Target, a HIT domain-containing protein from Gammaproteobacteria: MEGNMPCQFCELANGRGSAHVIYQTKNICCFLDIDPINNGHTLIVPKKHALDTEELNQQIRLEVMDAVALLSKTIKACYRPDGISVMQNGGYFNDVSHYHMHVFPRYKNDGFSWIDRTSLVKNKNLAEEADALRKLINLNIAS

Starting binder, a 74-residue minibinder: MSKVERLMREFRRLKEELIEVKELLKALGGDDNEELQEEPRFIYHAIKRVARAIKDNGYNPVPEFQEALAVMYQ

The site is mostly loops, with some helix and strand. The binder's second helix lies against target D35, P36, Y92 and D95, while its third meets target Q8, V96 and a hydrophobic patch around F31 and I34.

Every structure here is computed, as is every verdict on whether binding rises, falls or holds. Each trial edits the best design so far, called the template. Residues are the binder's unless marked as the target's.

Problem: In trial 1, does F65->M + E67->M give a stronger binder, a weaker binder or no change?

Solution: A stronger binder is predicted, and it becomes the template. On the third helix, E67 has no steady contact, whereas M67 packs against target E2 and M5. M65 only grazes target D95, which F65 leaned on, and K15 gains a salt bridge to target E2. A greasy side chain beside the target's methionine plausibly helps, though neither edit is tested alone.

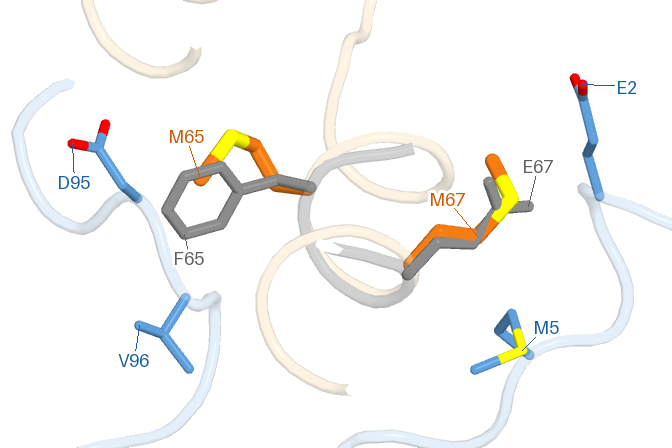
F65->M and E67->M near target E2, M5, D95 and V96, with old side chains gray, new ones orange and target residues blue. The close-ups each come from a single predicted structure, whose polar contacts are dashed; some don't hold up in repeat predictions, and the text doesn't count them.

Problem: How does the Q66->I + M72->V variant bind compared with the template?

Solution: Far more weakly, by prediction, so the template stays. In the third helix, Q66 hydrogen-bonds to the backbone of target Q8 and V96, and M72 rests on target I34. Isoleucine's side chain cannot make such bonds, and valine has less reach. Either could matter, since the variant has no reliable pose to inspect.

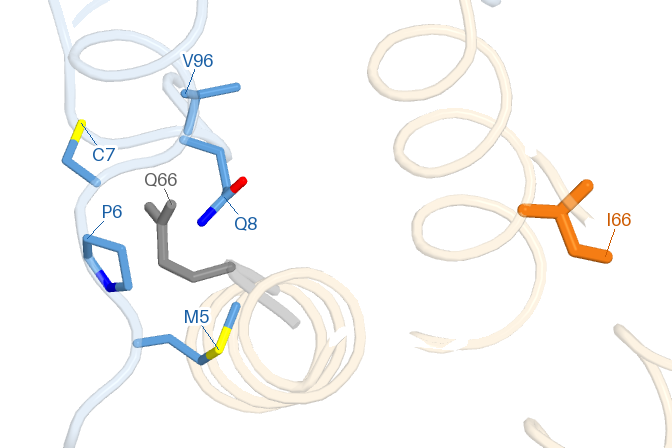
Q66->I, overlaid on the template's pose, near target C7, Q8 and V96.

Problem: With R41->Q + A70->S, is binding tightened or loosened?

Solution: Loosened, the prediction says. R41, on the second helix, forms a salt bridge with target D35 and bonds to the backbone of target P36. Shorter, neutral Q41 contacts only target D35. S70 sits against target Q8 as alanine did, while Y73 loses its bond to the backbone of target I34. Arginine's lost reach may be part of the cost.

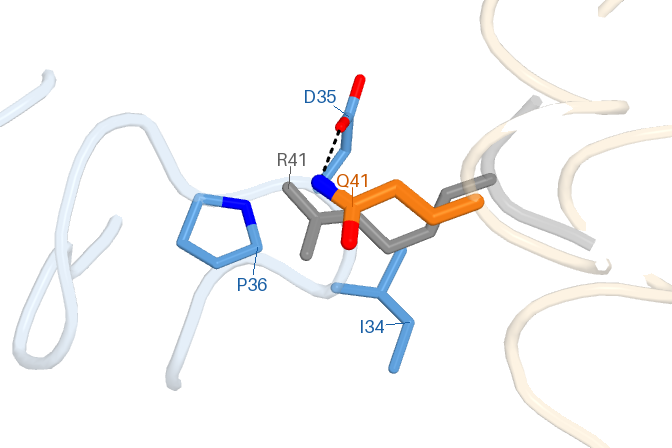
R41->Q near target I34, D35 and P36.

Problem: Is the effect of K55->H + M65->H on affinity enhancing, neutral or detrimental?

Solution: Detrimental, as modelled. H55, on the second helix, still touches target Y92 but gives up lysine's bond to that residue's backbone and its salt bridge with target D95. H65 gains a bond to the backbone of target D95, while R41 loses hold of target D35. Mostly uncharged histidine seems a poor substitute beside an acid.

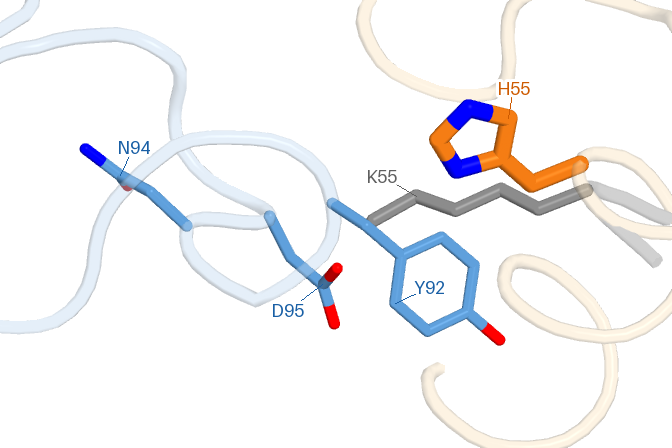
K55->H near target Y92, N94 and D95.

Problem: If I19->V + V62->Y were made, would binding suffer?

Solution: No, predicted binding improves, and both edits join the template. Position 19, on the first helix, makes no steady contact either way. On the third, Y62 keeps valine's packing against target S97 and adds a hydrogen bond to the backbone of target C7, the likelier source of the gain. R41 shifts its backbone bond from target P36 to I34, and both it and K15 lose their salt bridges, which therefore look dispensable.

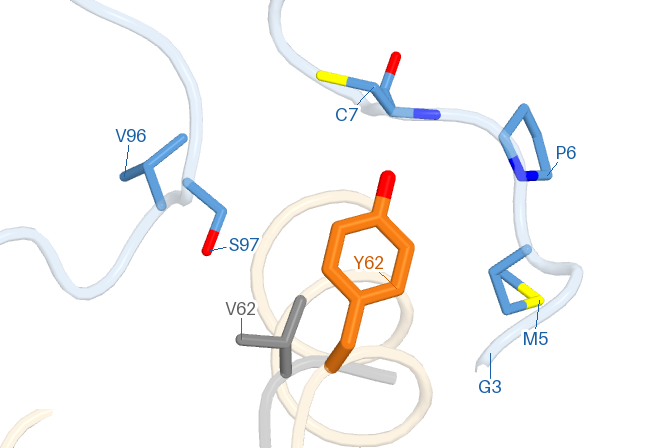
V62->Y near target M5, C7, V96 and S97.

Problem: What is the net effect of E34->D + Q66->M on binding?

Solution: A large predicted loss. D34, on the second helix, drops a faint contact with target N39. M66 packs against target C7, Q8 and V96, but glutamine's backbone bonds are gone, as is the bond from Y62 to target C7. Filling this space apparently cannot replace an amide's hydrogen bonds.

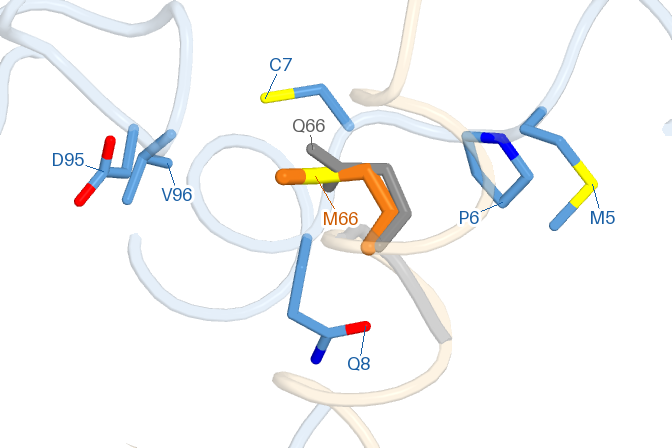
Q66->M near target C7, Q8 and V96.

Problem: Does Y62->D + P63->E make a stronger binder, a weaker one or neither?

Solution: A weaker one, computationally. D62 bonds to target S97 but no longer reaches target C7. E63 bonds to the backbone of target M5, which proline only brushed. Meanwhile Q66 loses its bond to target V96. The new bonds do not seem to repay those lost.

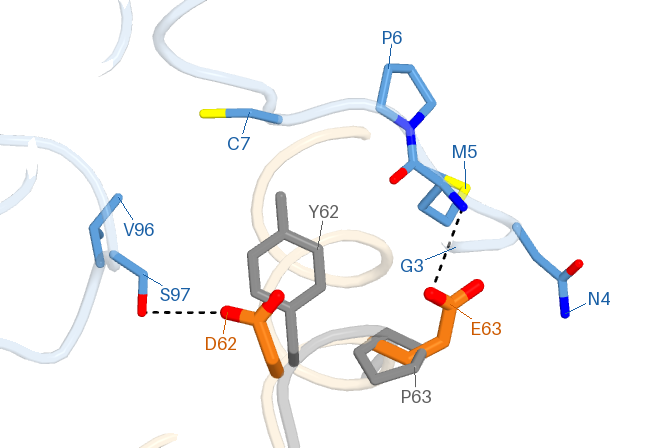
Y62->D and P63->E near target N4, M5, C7 and S97.

Problem: How does R41->I + Q66->V bind relative to the template?

Solution: It is expected to bind far more weakly, and no trustworthy pose emerges. R41 bonds to the backbone of target I34, and Q66 to that of target Q8 and V96. Branched hydrocarbon side chains can do neither job, so the binder probably loses anchors on both contacting helices.

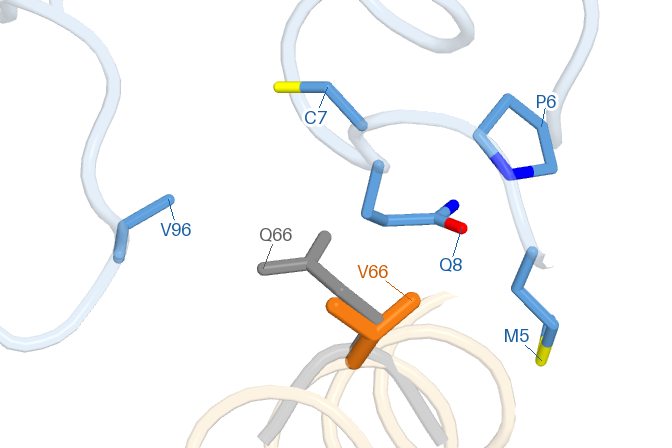
Q66->V near target M5, Q8 and V96.

Problem: Does M72->I + Q74->L tighten or loosen binding?

Solution: It loosens it, going by the model. I72 still packs on target I34, and L74, the last residue, skims target S18 as glutamine did. Elsewhere R41 regains its salt bridge and Y62 loses its bond to target C7. Contacts at the edited positions do not explain the result.

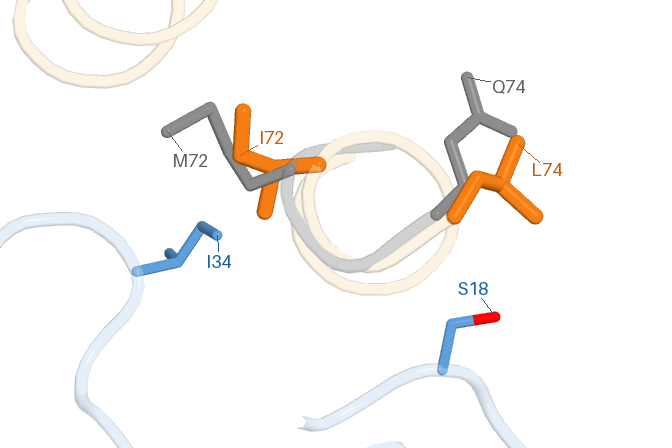
M72->I and Q74->L near target I34 and S18.

Problem: Is D56->P + Q74->N enhancing, neutral or detrimental for affinity?

Solution: Strongly detrimental, by prediction. D56, late in the second helix, hydrogen-bonds to target Y92. P56 hardly meets that residue, and proline lacks the backbone NH that a helix uses. N74 gains bonds to target S18, but these apparently cannot offset a lost bond and a possibly distorted helix.

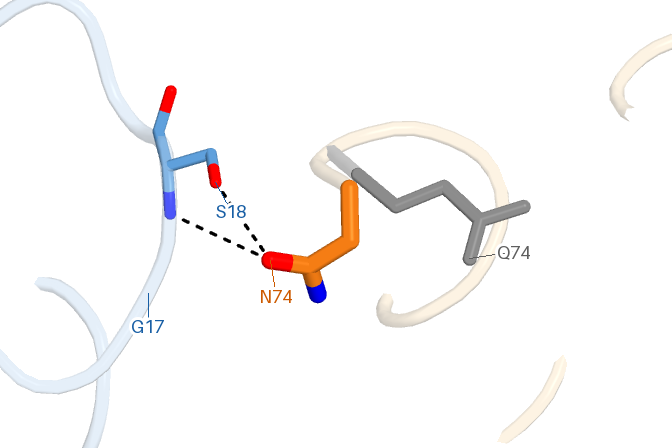
Q74->N near target G17 and S18.

Problem: Would binding suffer with Y62->M + Q66->L?

Solution: Yes, predicted binding suffers badly, and the model cannot place the binder with confidence. Y62 and Q66 sit a helical turn apart, bonding to the backbone of target C7, Q8 and V96. Methionine and leucine offer bulk without those polar groups, which probably leaves the target's backbone unpartnered.

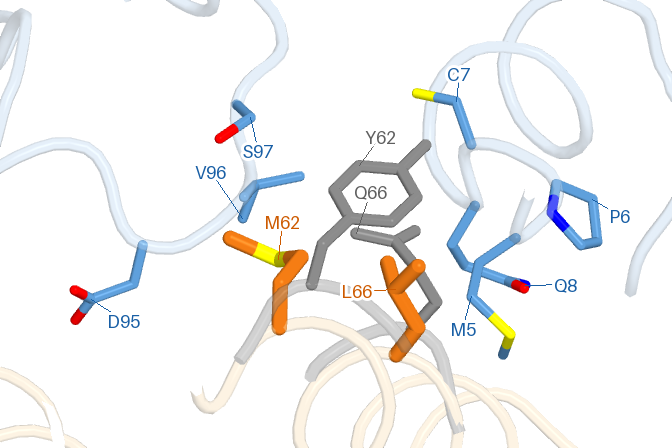
Y62->M and Q66->L near target C7, Q8, V96 and S97.

Problem: What net effect does N60->D + M65->F have?

Solution: A net loss in computed binding. N60, in the loop before the third helix, just touches target E2. D60 loses that touch, perhaps through charge repulsion. The restored F65 packs on target D95 and V96, but Y62 and Y73 lose their bonds to the target's backbone, suggesting a less favorable seating of the helix.

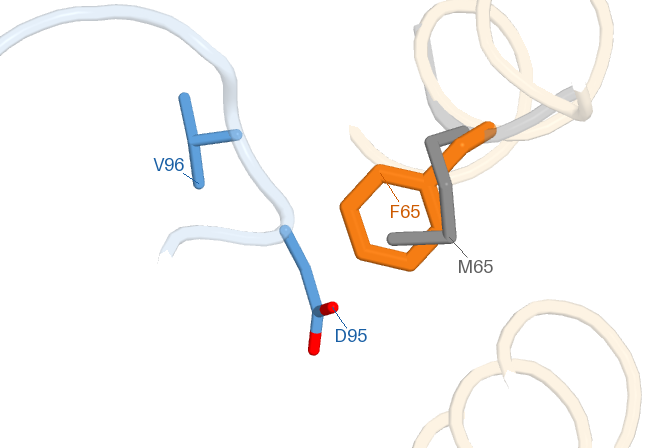
M65->F near target D95 and V96.

Problem: Where does Y44->F + Q66->K belong: stronger binder, weaker binder or no change?

Solution: A much weaker binder is predicted. F44, on the second helix, loosens tyrosine's packing on target D35. K66 only skims target M5 through Q8 and makes none of glutamine's bonds, while Y62 and A70 also lose contacts. Lysine can donate hydrogen bonds but cannot accept them, so polarity alone may not suffice here.

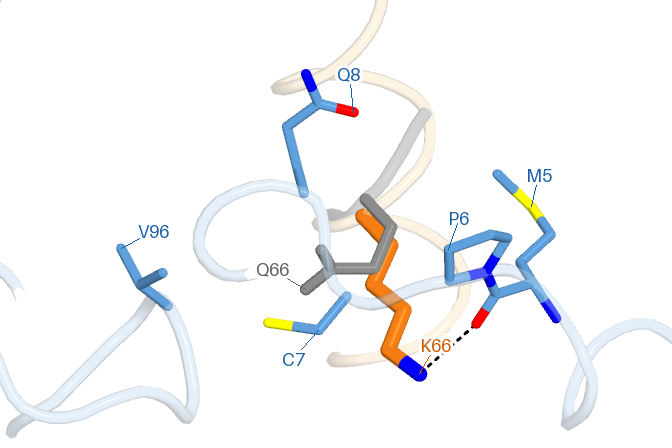
Q66->K near target M5, P6, C7, Q8 and V96.

Problem: How does the N60->I variant compare with the template?

Solution: Its predicted binding is far weaker, with no dependable pose. This lone edit shows that position 60 matters, although its faint contact with target E2 does not explain why. Asparagine may support a loop shape that positions the third helix and that branched isoleucine cannot readily adopt.

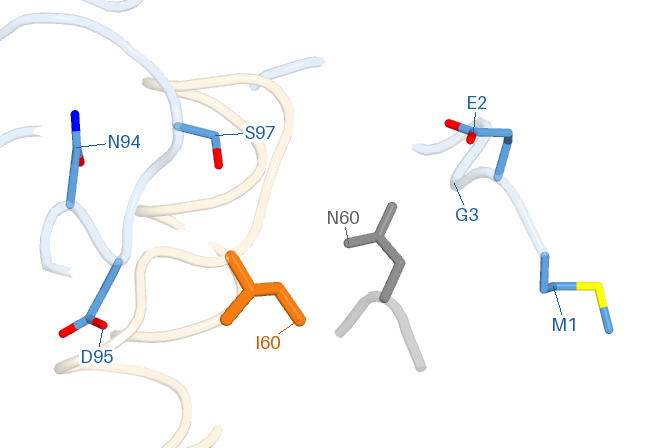
N60->I, overlaid on the template's pose, near target M1, E2 and G3.

Problem: With Y44->E + K48->L, does binding tighten or loosen?

Solution: It loosens greatly in the prediction, leaving the pose uncertain. On the second helix, Y44 packs against target D35 and K48 forms a salt bridge with it. Together the edits remove a positive charge and add a negative one beside that aspartate, a likely electrostatic mismatch.

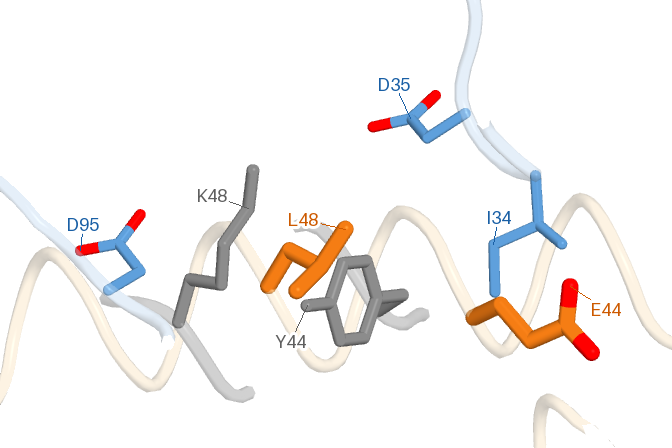
Y44->E and K48->L near target I34, D35 and D95.

Problem: Is the effect of N60->R + Q74->R enhancing, neutral or detrimental?

Solution: Sharply detrimental, as computed, and no convincing pose is found. The original residues only brush target E2 and S18, so contacts offer little explanation. Arginine might seem a good partner for target E2, but the result fits the idea that this binder loop needs asparagine's shape.

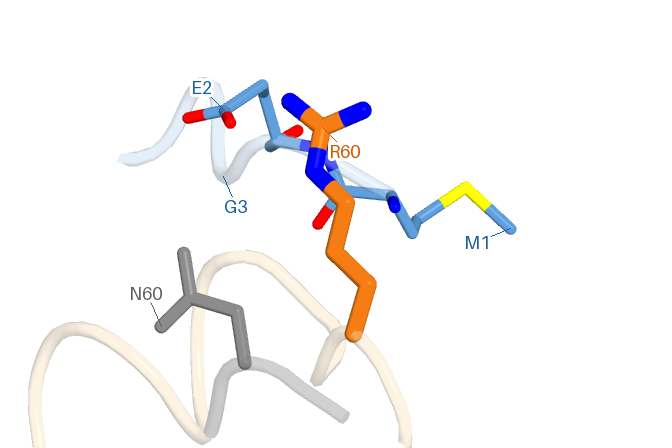
N60->R, overlaid on the template's pose, near target M1, E2 and G3.

Problem: If P63->N were made, would binding suffer?

Solution: No, binding is predicted to improve, and this becomes the template. Near the start of the third helix, proline only grazes target G3 and M5, whereas N63 hydrogen-bonds to the backbone of both. Neighboring Y62 gains packing on target N4 and a bond to the backbone of target M5. A small amide seems well suited to this exposed stretch of chain.

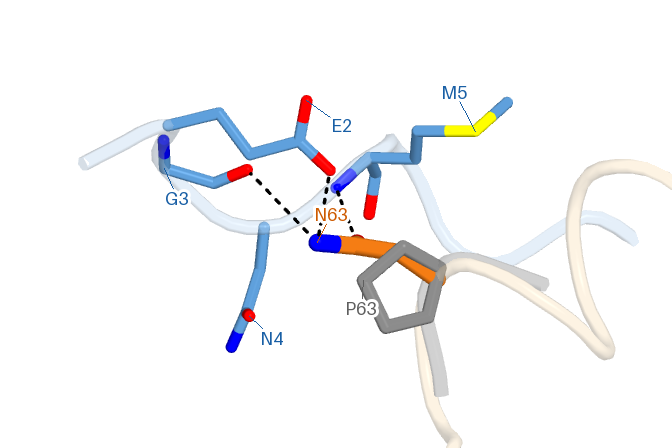
P63->N near target E2, G3, N4 and M5.

Problem: What is the net effect of E16->D + Q74->S?

Solution: Essentially none is predicted, so the template stays. Position 16, on the first helix, has no steady target contact with either acid, and S74 glances off target S18 as glutamine did. K48 stops packing on target D95 at no evident cost.

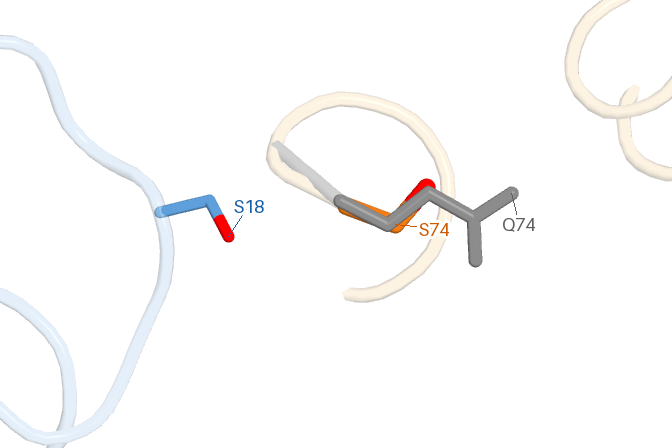
Q74->S near target S18.

The best design carries I19->V + V62->Y + P63->N + F65->M + E67->M. It has a confidently modelled interface and is predicted to bind far better than the start.

Final binder: MSKVERLMREFRRLKEELVEVKELLKALGGDDNEELQEEPRFIYHAIKRVARAIKDNGYNPYNEMQMALAVMYQ

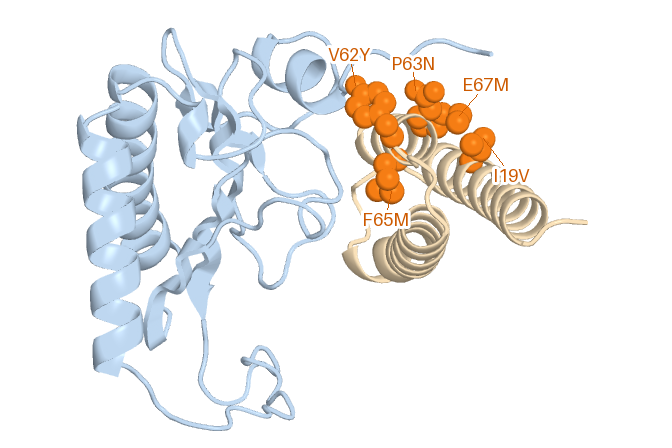
The final complex, with the target pale blue, the binder pale orange and side chains that differ from the start as orange spheres.

Above all, the predictions favor a binder that hydrogen-bonds to the target's backbone. That means tyrosine at 62 for target M5 and C7, asparagine at 63 for target G3 and M5, and glutamine at 66 for target Q8 and V96. Every variant replacing Q66 fares far worse, though each carries a second edit. Hydrophobic packing completes this helix, with M67 on target M5, L69 and A70 on target Q8, M72 on target I34, and Y73 among target F9, L12, A19, F31 and I34.

Along the second helix, the predictions favor long basic and polar side chains. R41, H45 and K48 surround target D35, R52 pairs with target D95, and K55 and D56 bond to target Y92. Asparagine is preferred at loop position 60, despite its slight contact.

They disfavor hydrophobic residues or lysine at 66, trading positive for negative charge beside target D35, and proline at 56. Extra contacts at position 74 show no sign of making up for losses at the main anchors.